# Redesigning a minibinder against a hemerythrin domain protein

The target is a hemerythrin domain-containing protein from Luteipulveratus sp. YIM 133132. Its site is a helical surface where small and hydrophobic residues lie among charged ones.

Target sequence: MAAVTAVALQDLKSELSSQHQQIRAMLRSVATSSGAPRAEAFDQLRTFLAVHEAAEQEHLHPIPRADGGQDVPLIDERVSEEDDAAAGMTRLEALDIGSDAFSTAFAPWADAVTAHTEAEEHQEIPALQGLVDEDAVTAATAQLRRVPHLADSTRTAEPFADQLKRARREFREDD

Starting binder, 69 residues: DDDDDDDDLRWSRYLFKFLRKRYRRLAKEDPEKAERVRPAYEYARRNYGGDDPEAFEEAVDELSRLLYQ

A model of the two together, with the target as the first chain:
Amino acid sequence: MAAVTAVALQDLKSELSSQHQQIRAMLRSVATSSGAPRAEAFDQLRTFLAVHEAAEQEHLHPIPRADGGQDVPLIDERVSEEDDAAAGMTRLEALDIGSDAFSTAFAPWADAVTAHTEAEEHQEIPALQGLVDEDAVTAATAQLRRVPHLADSTRTAEPFADQLKRARREFREDD
Amino acid sequence: DDDDDDDDLRWSRYLFKFLRKRYRRLAKEDPEKAERVRPAYEYARRNYGGDDPEAFEEAVDELSRLLYQ
Repeated sequence: MAAVTAVALQDLKSELSSQHQQIRAMLRSVATSSGAPRAEAFDQLRTFLAVHEAAEQEHLHPIPRADGGQDVPLIDERVSEEDDAAAGMTRLEALDIGSDAFSTAFAPWADAVTAHTEAEEHQEIPALQGLVDEDAVTAATAQLRRVPHLADSTRTAEPFADQLKRARREFREDD
Repeated sequence: DDDDDDDDLRWSRYLFKFLRKRYRRLAKEDPEKAERVRPAYEYARRNYGGDDPEAFEEAVDELSRLLYQ
């Protein structure tokens, strides 16, 4: 097995960071809009996040878990955060998007999503440096690169949980 | 129904841990404001893992409102 090169790791980090910047922009779009524009921004965010997290769950998080080493608890924490965010999204989906209740609930949820993306970049990605499976890292980058197109072509108002399940199936079936 | 209640509690538990970090930072950076928020923080903390999930969820929502003012 080949050791992970600096180039392969940088490519993965660059793609992940680019998608996290898109998520943060969508979070801001929801926070600063109202009415129909907010509904459209929320649909965009919901689908992009579902596709993005599906790619991570199927192709990124398994890499350090397969190593079975000291980093498994850090990955478990990242996955637990994704489950927690999904629960928060279910709560947001039940609120009237034009209400003060939605705005009040969205702010801390968005901060939690942002903190999660920062933890992936600053903790999970560096943990890959010590691994010996460059092919897995290169494959993860290729799968992440599919996220923007898939999210754009599948955007819908369906519940996040349904979109996540469908997206995970999509990423598994291409194997 | 039951799934929605489980999601609300799961989210409130996670949110409380996130808000606790924000509260601890506030205590260092603006102790006067942190002192005003402290009753809401302590109430949420006492209800974490307790027998009254609705009280906990409401306490967490109030704490969130105060910290995001």

The structures here were modelled, so every effect on binding is a prediction rather than a measurement.

The binder initially met the target with helices 1 and 3, notably through its aromatic residues W11, Y14, F18 and Y68. Each variant was built on the best design so far, called the baseline.

1. L15→N made for a better predicted binder and became the baseline. In binder helix 1, L15 had packed against target P108, which the polar asparagine only grazed. Binder W11 meanwhile gained contact with P108 and lost it with target R91, so the benefit may have come from letting the tryptophan resettle.

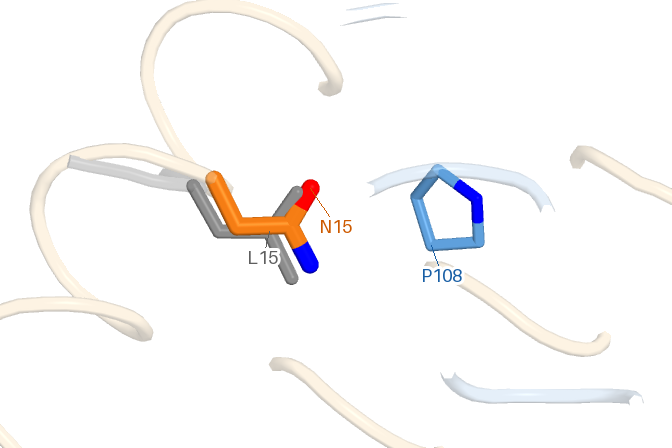
L15→N beside target P108, with the old side chain in gray, the new one in orange and target residues in blue. Here and below, any dashes link polar atoms that lie close in one sampled model; only those that persist from model to model count as bonds in the text.

2. With W11→F, the predicted interface was far worse than the baseline's. The helix 1 tryptophan had covered target A87, G88, P108, W109 and A112, and the variant had no reliable docked position. In these surroundings, the smaller ring may have left too much space unfilled.

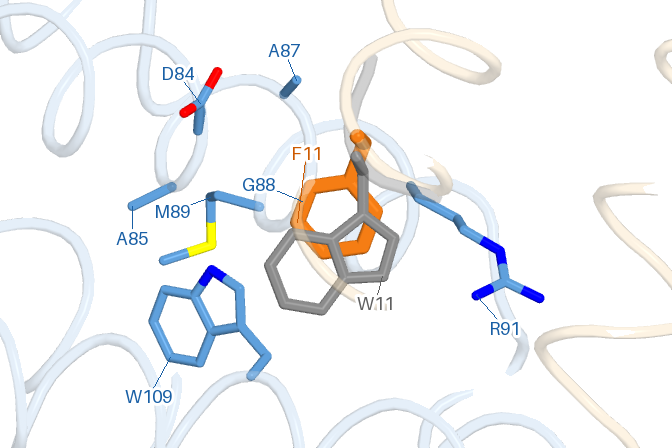
W11→F laid onto the baseline pose, near target D84, A87, G88, R91 and W109.

3. N15→W + F18→R + R65→K + Y68→F was predicted to bind far less strongly, and the complex became uncertain. Binder N15 and R65 had only brushed the target, but F18 had rested on target A112 and A115, and Y68 had hydrogen-bonded to target D111. Added bulk, a charge on a nonpolar patch or the missing hydroxyl could each have been responsible.

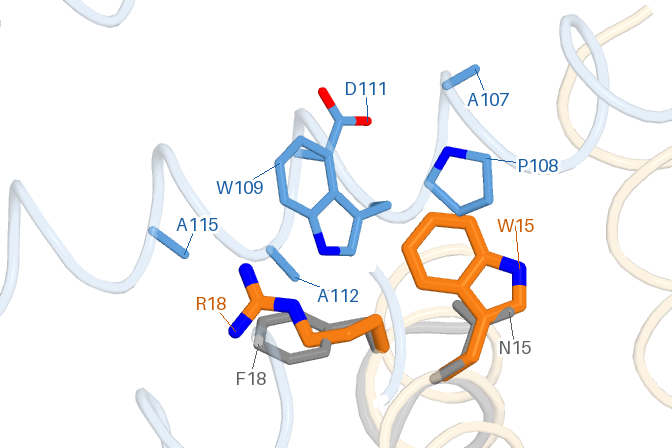
F18→R and N15→W laid onto the baseline pose, near target P108, W109, D111, A112 and A115.

4. D61→E made for a far worse predicted binder. The helix 3 aspartate had formed a salt bridge with target R91. Glutamate kept the charge, yet no dependable binding arrangement emerged, perhaps because the longer side chain fitted poorly.

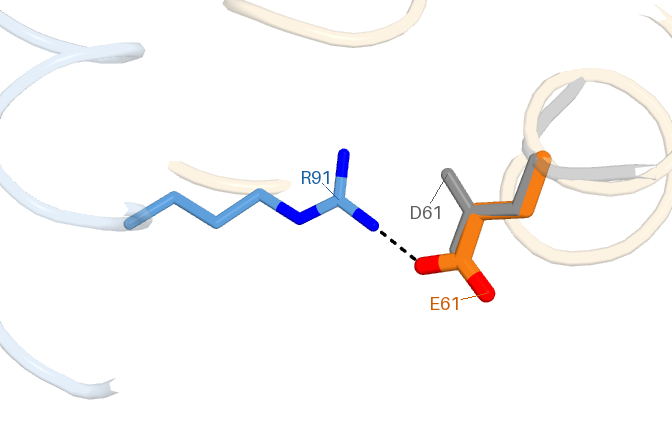
D61→E beside target R91.

5. The modelled interface for D7→K was far poorer than the baseline's. In helix 1, D7 had lain against target A87 and T90. Lysine added length and reversed the charge near target R91, which might explain why the binder could no longer be placed with confidence.

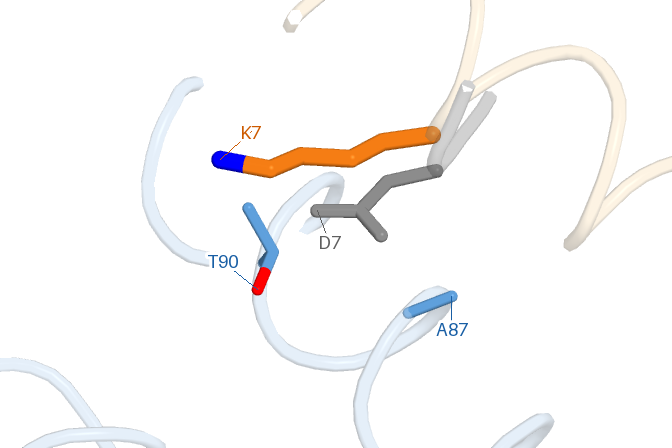
D7→K beside target A87 and T90.

6. D7→L lowered predicted binding strength. Leucine touched the same target residues, A87 and T90, so contacts did not explain the loss. Together with the lysine result, it suggested that this position preferred a short acidic side chain.

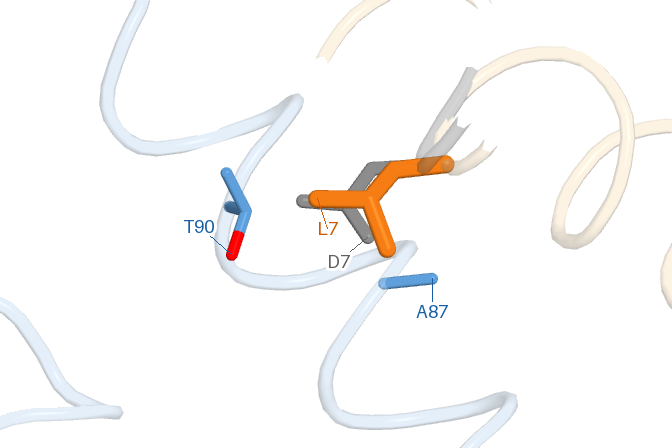
D7→L beside target A87 and T90.

7. R22→Y made for a much weaker binder in the model, with no convincing docked structure. The helix 1 arginine had paired with target D111. Tyrosine could not supply that salt bridge, which may have helped hold this baseline in place.

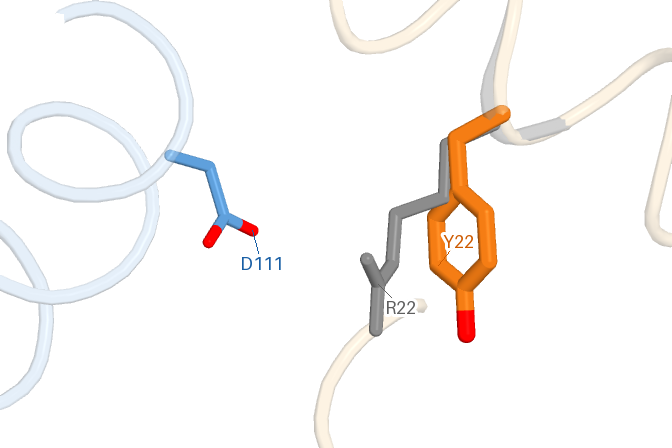
R22→Y laid onto the baseline pose, near target D111.

8. W11→F + Y14→F + F18→A + D61→S gave a better predicted interface and became the baseline. Binder F11 kept target G88 and W109, trading the tryptophan's other contacts for R91, L92 and A105. F14 retained target E81, D84 and A112 and added A85, W109 and V113. The small A18 sat against target P108, D111 and A112, while S61 gave up the R91 salt bridge and merely grazed target T104. Elsewhere, binder D8 paired with R91, and N15 packed against P108 and hydrogen-bonded to the target backbone at A105. No single replacement could take the credit. Since W11→F alone had fared so badly, the smaller side chains probably let helix 1 reseat as a unit.

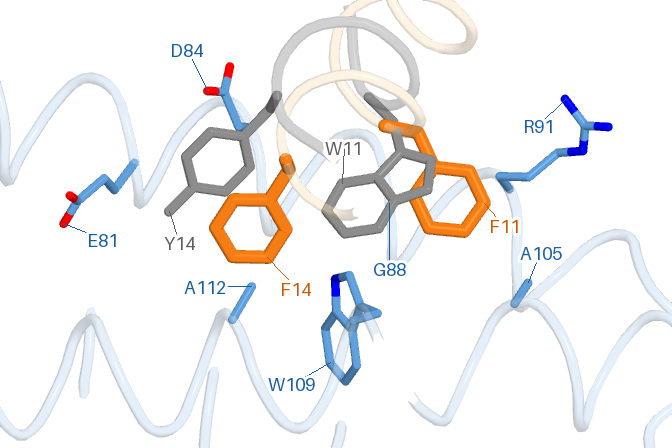
W11→F and Y14→F among target E81, D84, G88, R91, A105, W109 and A112.

9. Y68→H was expected to bind less tightly. In helix 3, histidine kept the hydrogen bond to target D111 and the contacts with A107 and P108, but no longer packed against D111. Binder F14 also lost target V113. The hydrogen bond alone was apparently not enough.

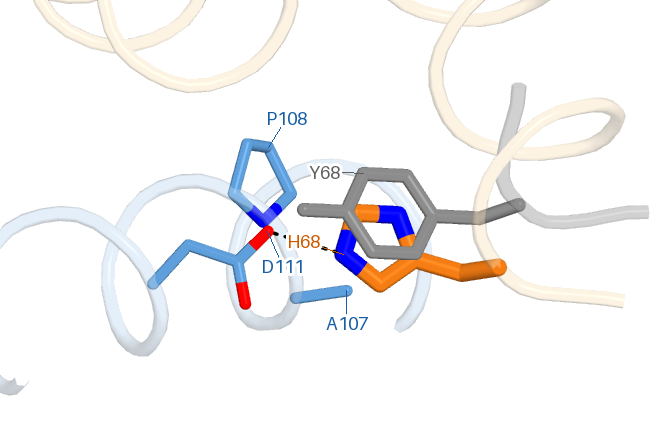
Y68→H beside target A107, P108 and D111.

10. D7→A + F11→Y + F14→L + N15→S made for a worse predicted binder. Binder A7 still touched target A87, and Y11 gained a hydrogen bond to the A105 backbone but lost L92. L14 did not reach target W109 or V113, S15 lacked the asparagine's hydrogen bonds, and binder A18 lost P108. The losses plausibly outweighed the new bond, though no replacement could be blamed individually.

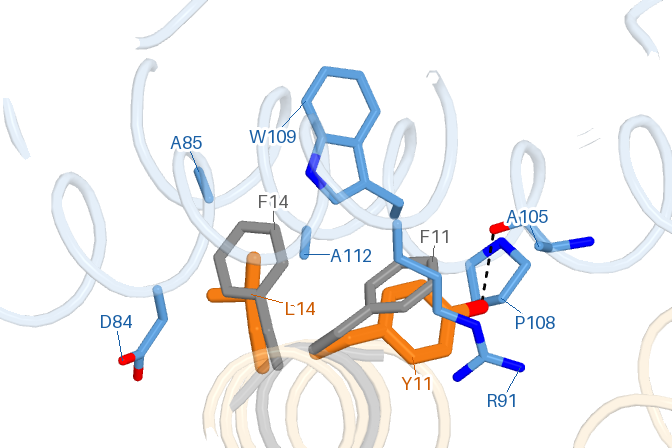
F11→Y and F14→L among target D84, A85, R91, A105, W109 and A112.

11. The predicted interface for D8→A surpassed the baseline's, and the replacement was carried forward. It exchanged a salt bridge with target R91 for the faintest contact, so the contacts did not account for the gain. Alanine favors helices and may have steadied helix 1 next to its very acidic start.

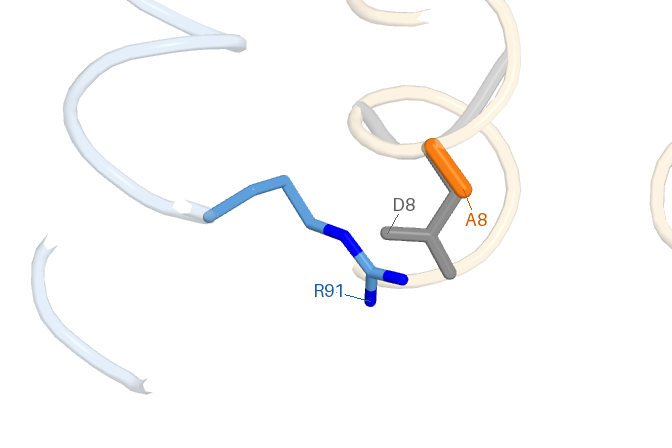
D8→A beside target R91.

12. Y68→H, now on the baseline containing A8, was predicted to bind far more weakly. Again the hydrogen bond to target D111 survived while the packing against it disappeared. This time binder F14 lost both target E81 and V113, hinting that the larger tyrosine helped position helix 1 as well.

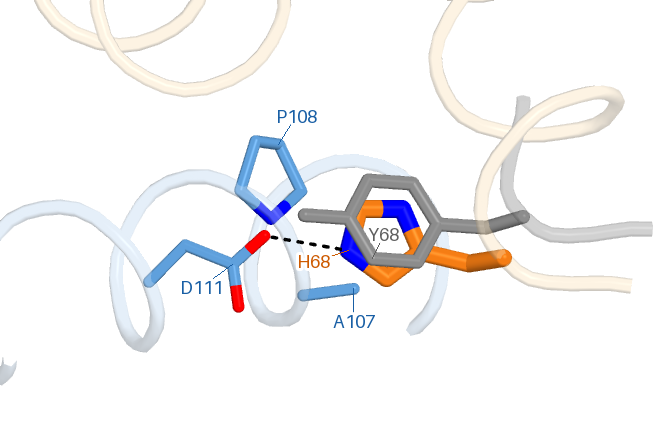
Y68→H beside target A107, P108 and D111.

13. E57→M made for a poorer binder in the model. The helix 3 glutamate had formed a salt bridge with target R91, whereas methionine found no lasting contact. Binder A8 now packed against R91, but this seemingly did not make up for the missing charge pair.

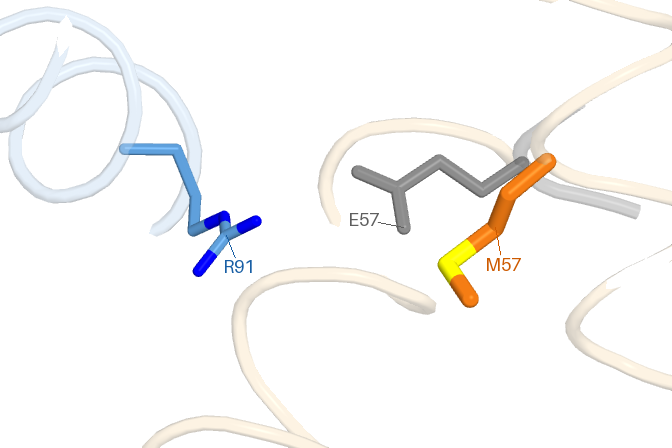
E57→M beside target R91.

14. With Y68→I, the computed interface fell below the baseline's. Isoleucine touched only target A107, losing P108 and D111 along with the hydrogen bond. A short, branched side chain probably could not span the patch as tyrosine had.

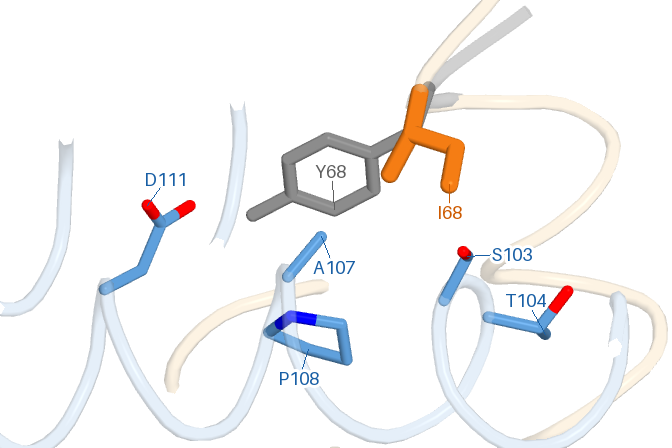
Y68→I near target T104, A107, P108 and D111.

15. D4→E left predicted binding strength about the same, and the baseline stayed. Both acids, early in helix 1, only skimmed target R91, so the extra length presumably had little to affect.

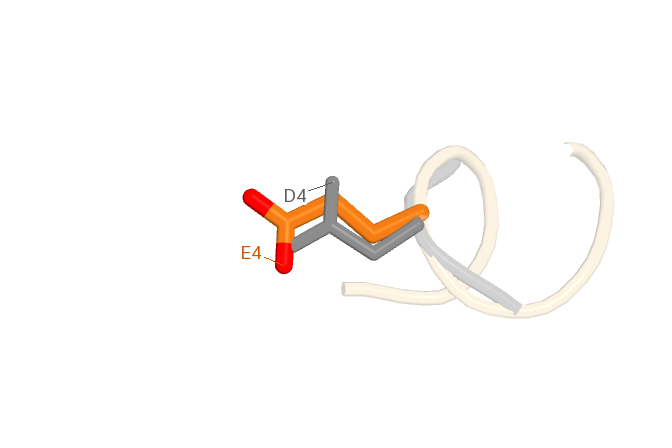
D4→E, with no target residue close enough to be drawn.

16. G50→T made for an essentially unchanged predicted binder and was not kept. Neither residue at this binder loop position had a persistent contact with the target, consistent with the neutral result.

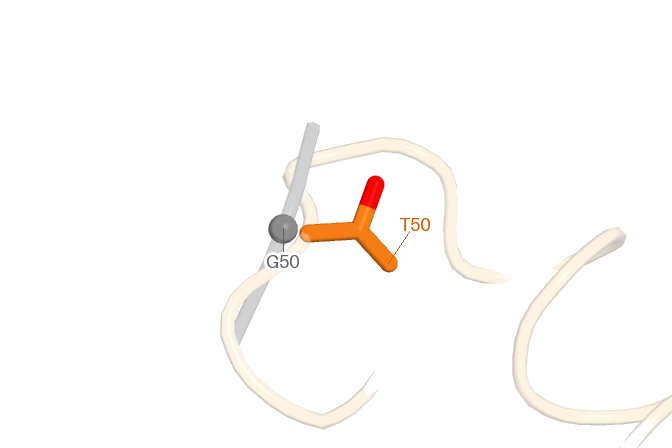
G50→T, with no target residue close enough to be drawn.

The best design was variant 11, carrying D8→A + W11→F + Y14→F + L15→N + F18→A + D61→S. It was predicted to bind far better than the start, with a confidently modelled interface.

Final binder: DDDDDDDALRFSRFNFKALRKRYRRLAKEDPEKAERVRPAYEYARRNYGGDDPEAFEEAVSELSRLLYQ

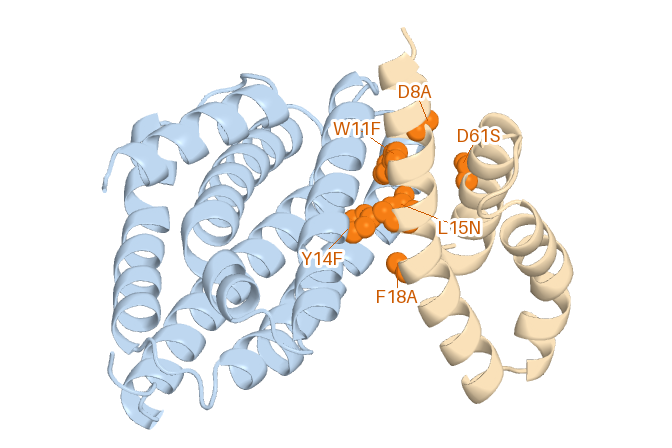
The final complex, with the target in pale blue, the binder in pale orange and side chains that differ from the start as orange spheres.

For this target, the predictions favor phenylalanines at binder positions 11 and 14, both against target W109, introduced together with small residues at 18 and 61. They favor asparagine at 15, which hydrogen-bonded to target A105 and W109, and tyrosine at 68, which both covered A107 and P108 and bonded to D111. Around that core, binder E57 paired with target R91, and the untested R10 and K17 paired with D84 and E81. Aspartate was preferred at 7 and alanine at 8.

The predictions argue against lysine or leucine at binder position 7, histidine or isoleucine at 68, and methionine at 57. On an earlier baseline, they also disfavored tyrosine at 22, glutamate at 61, and shrinking W11 on its own.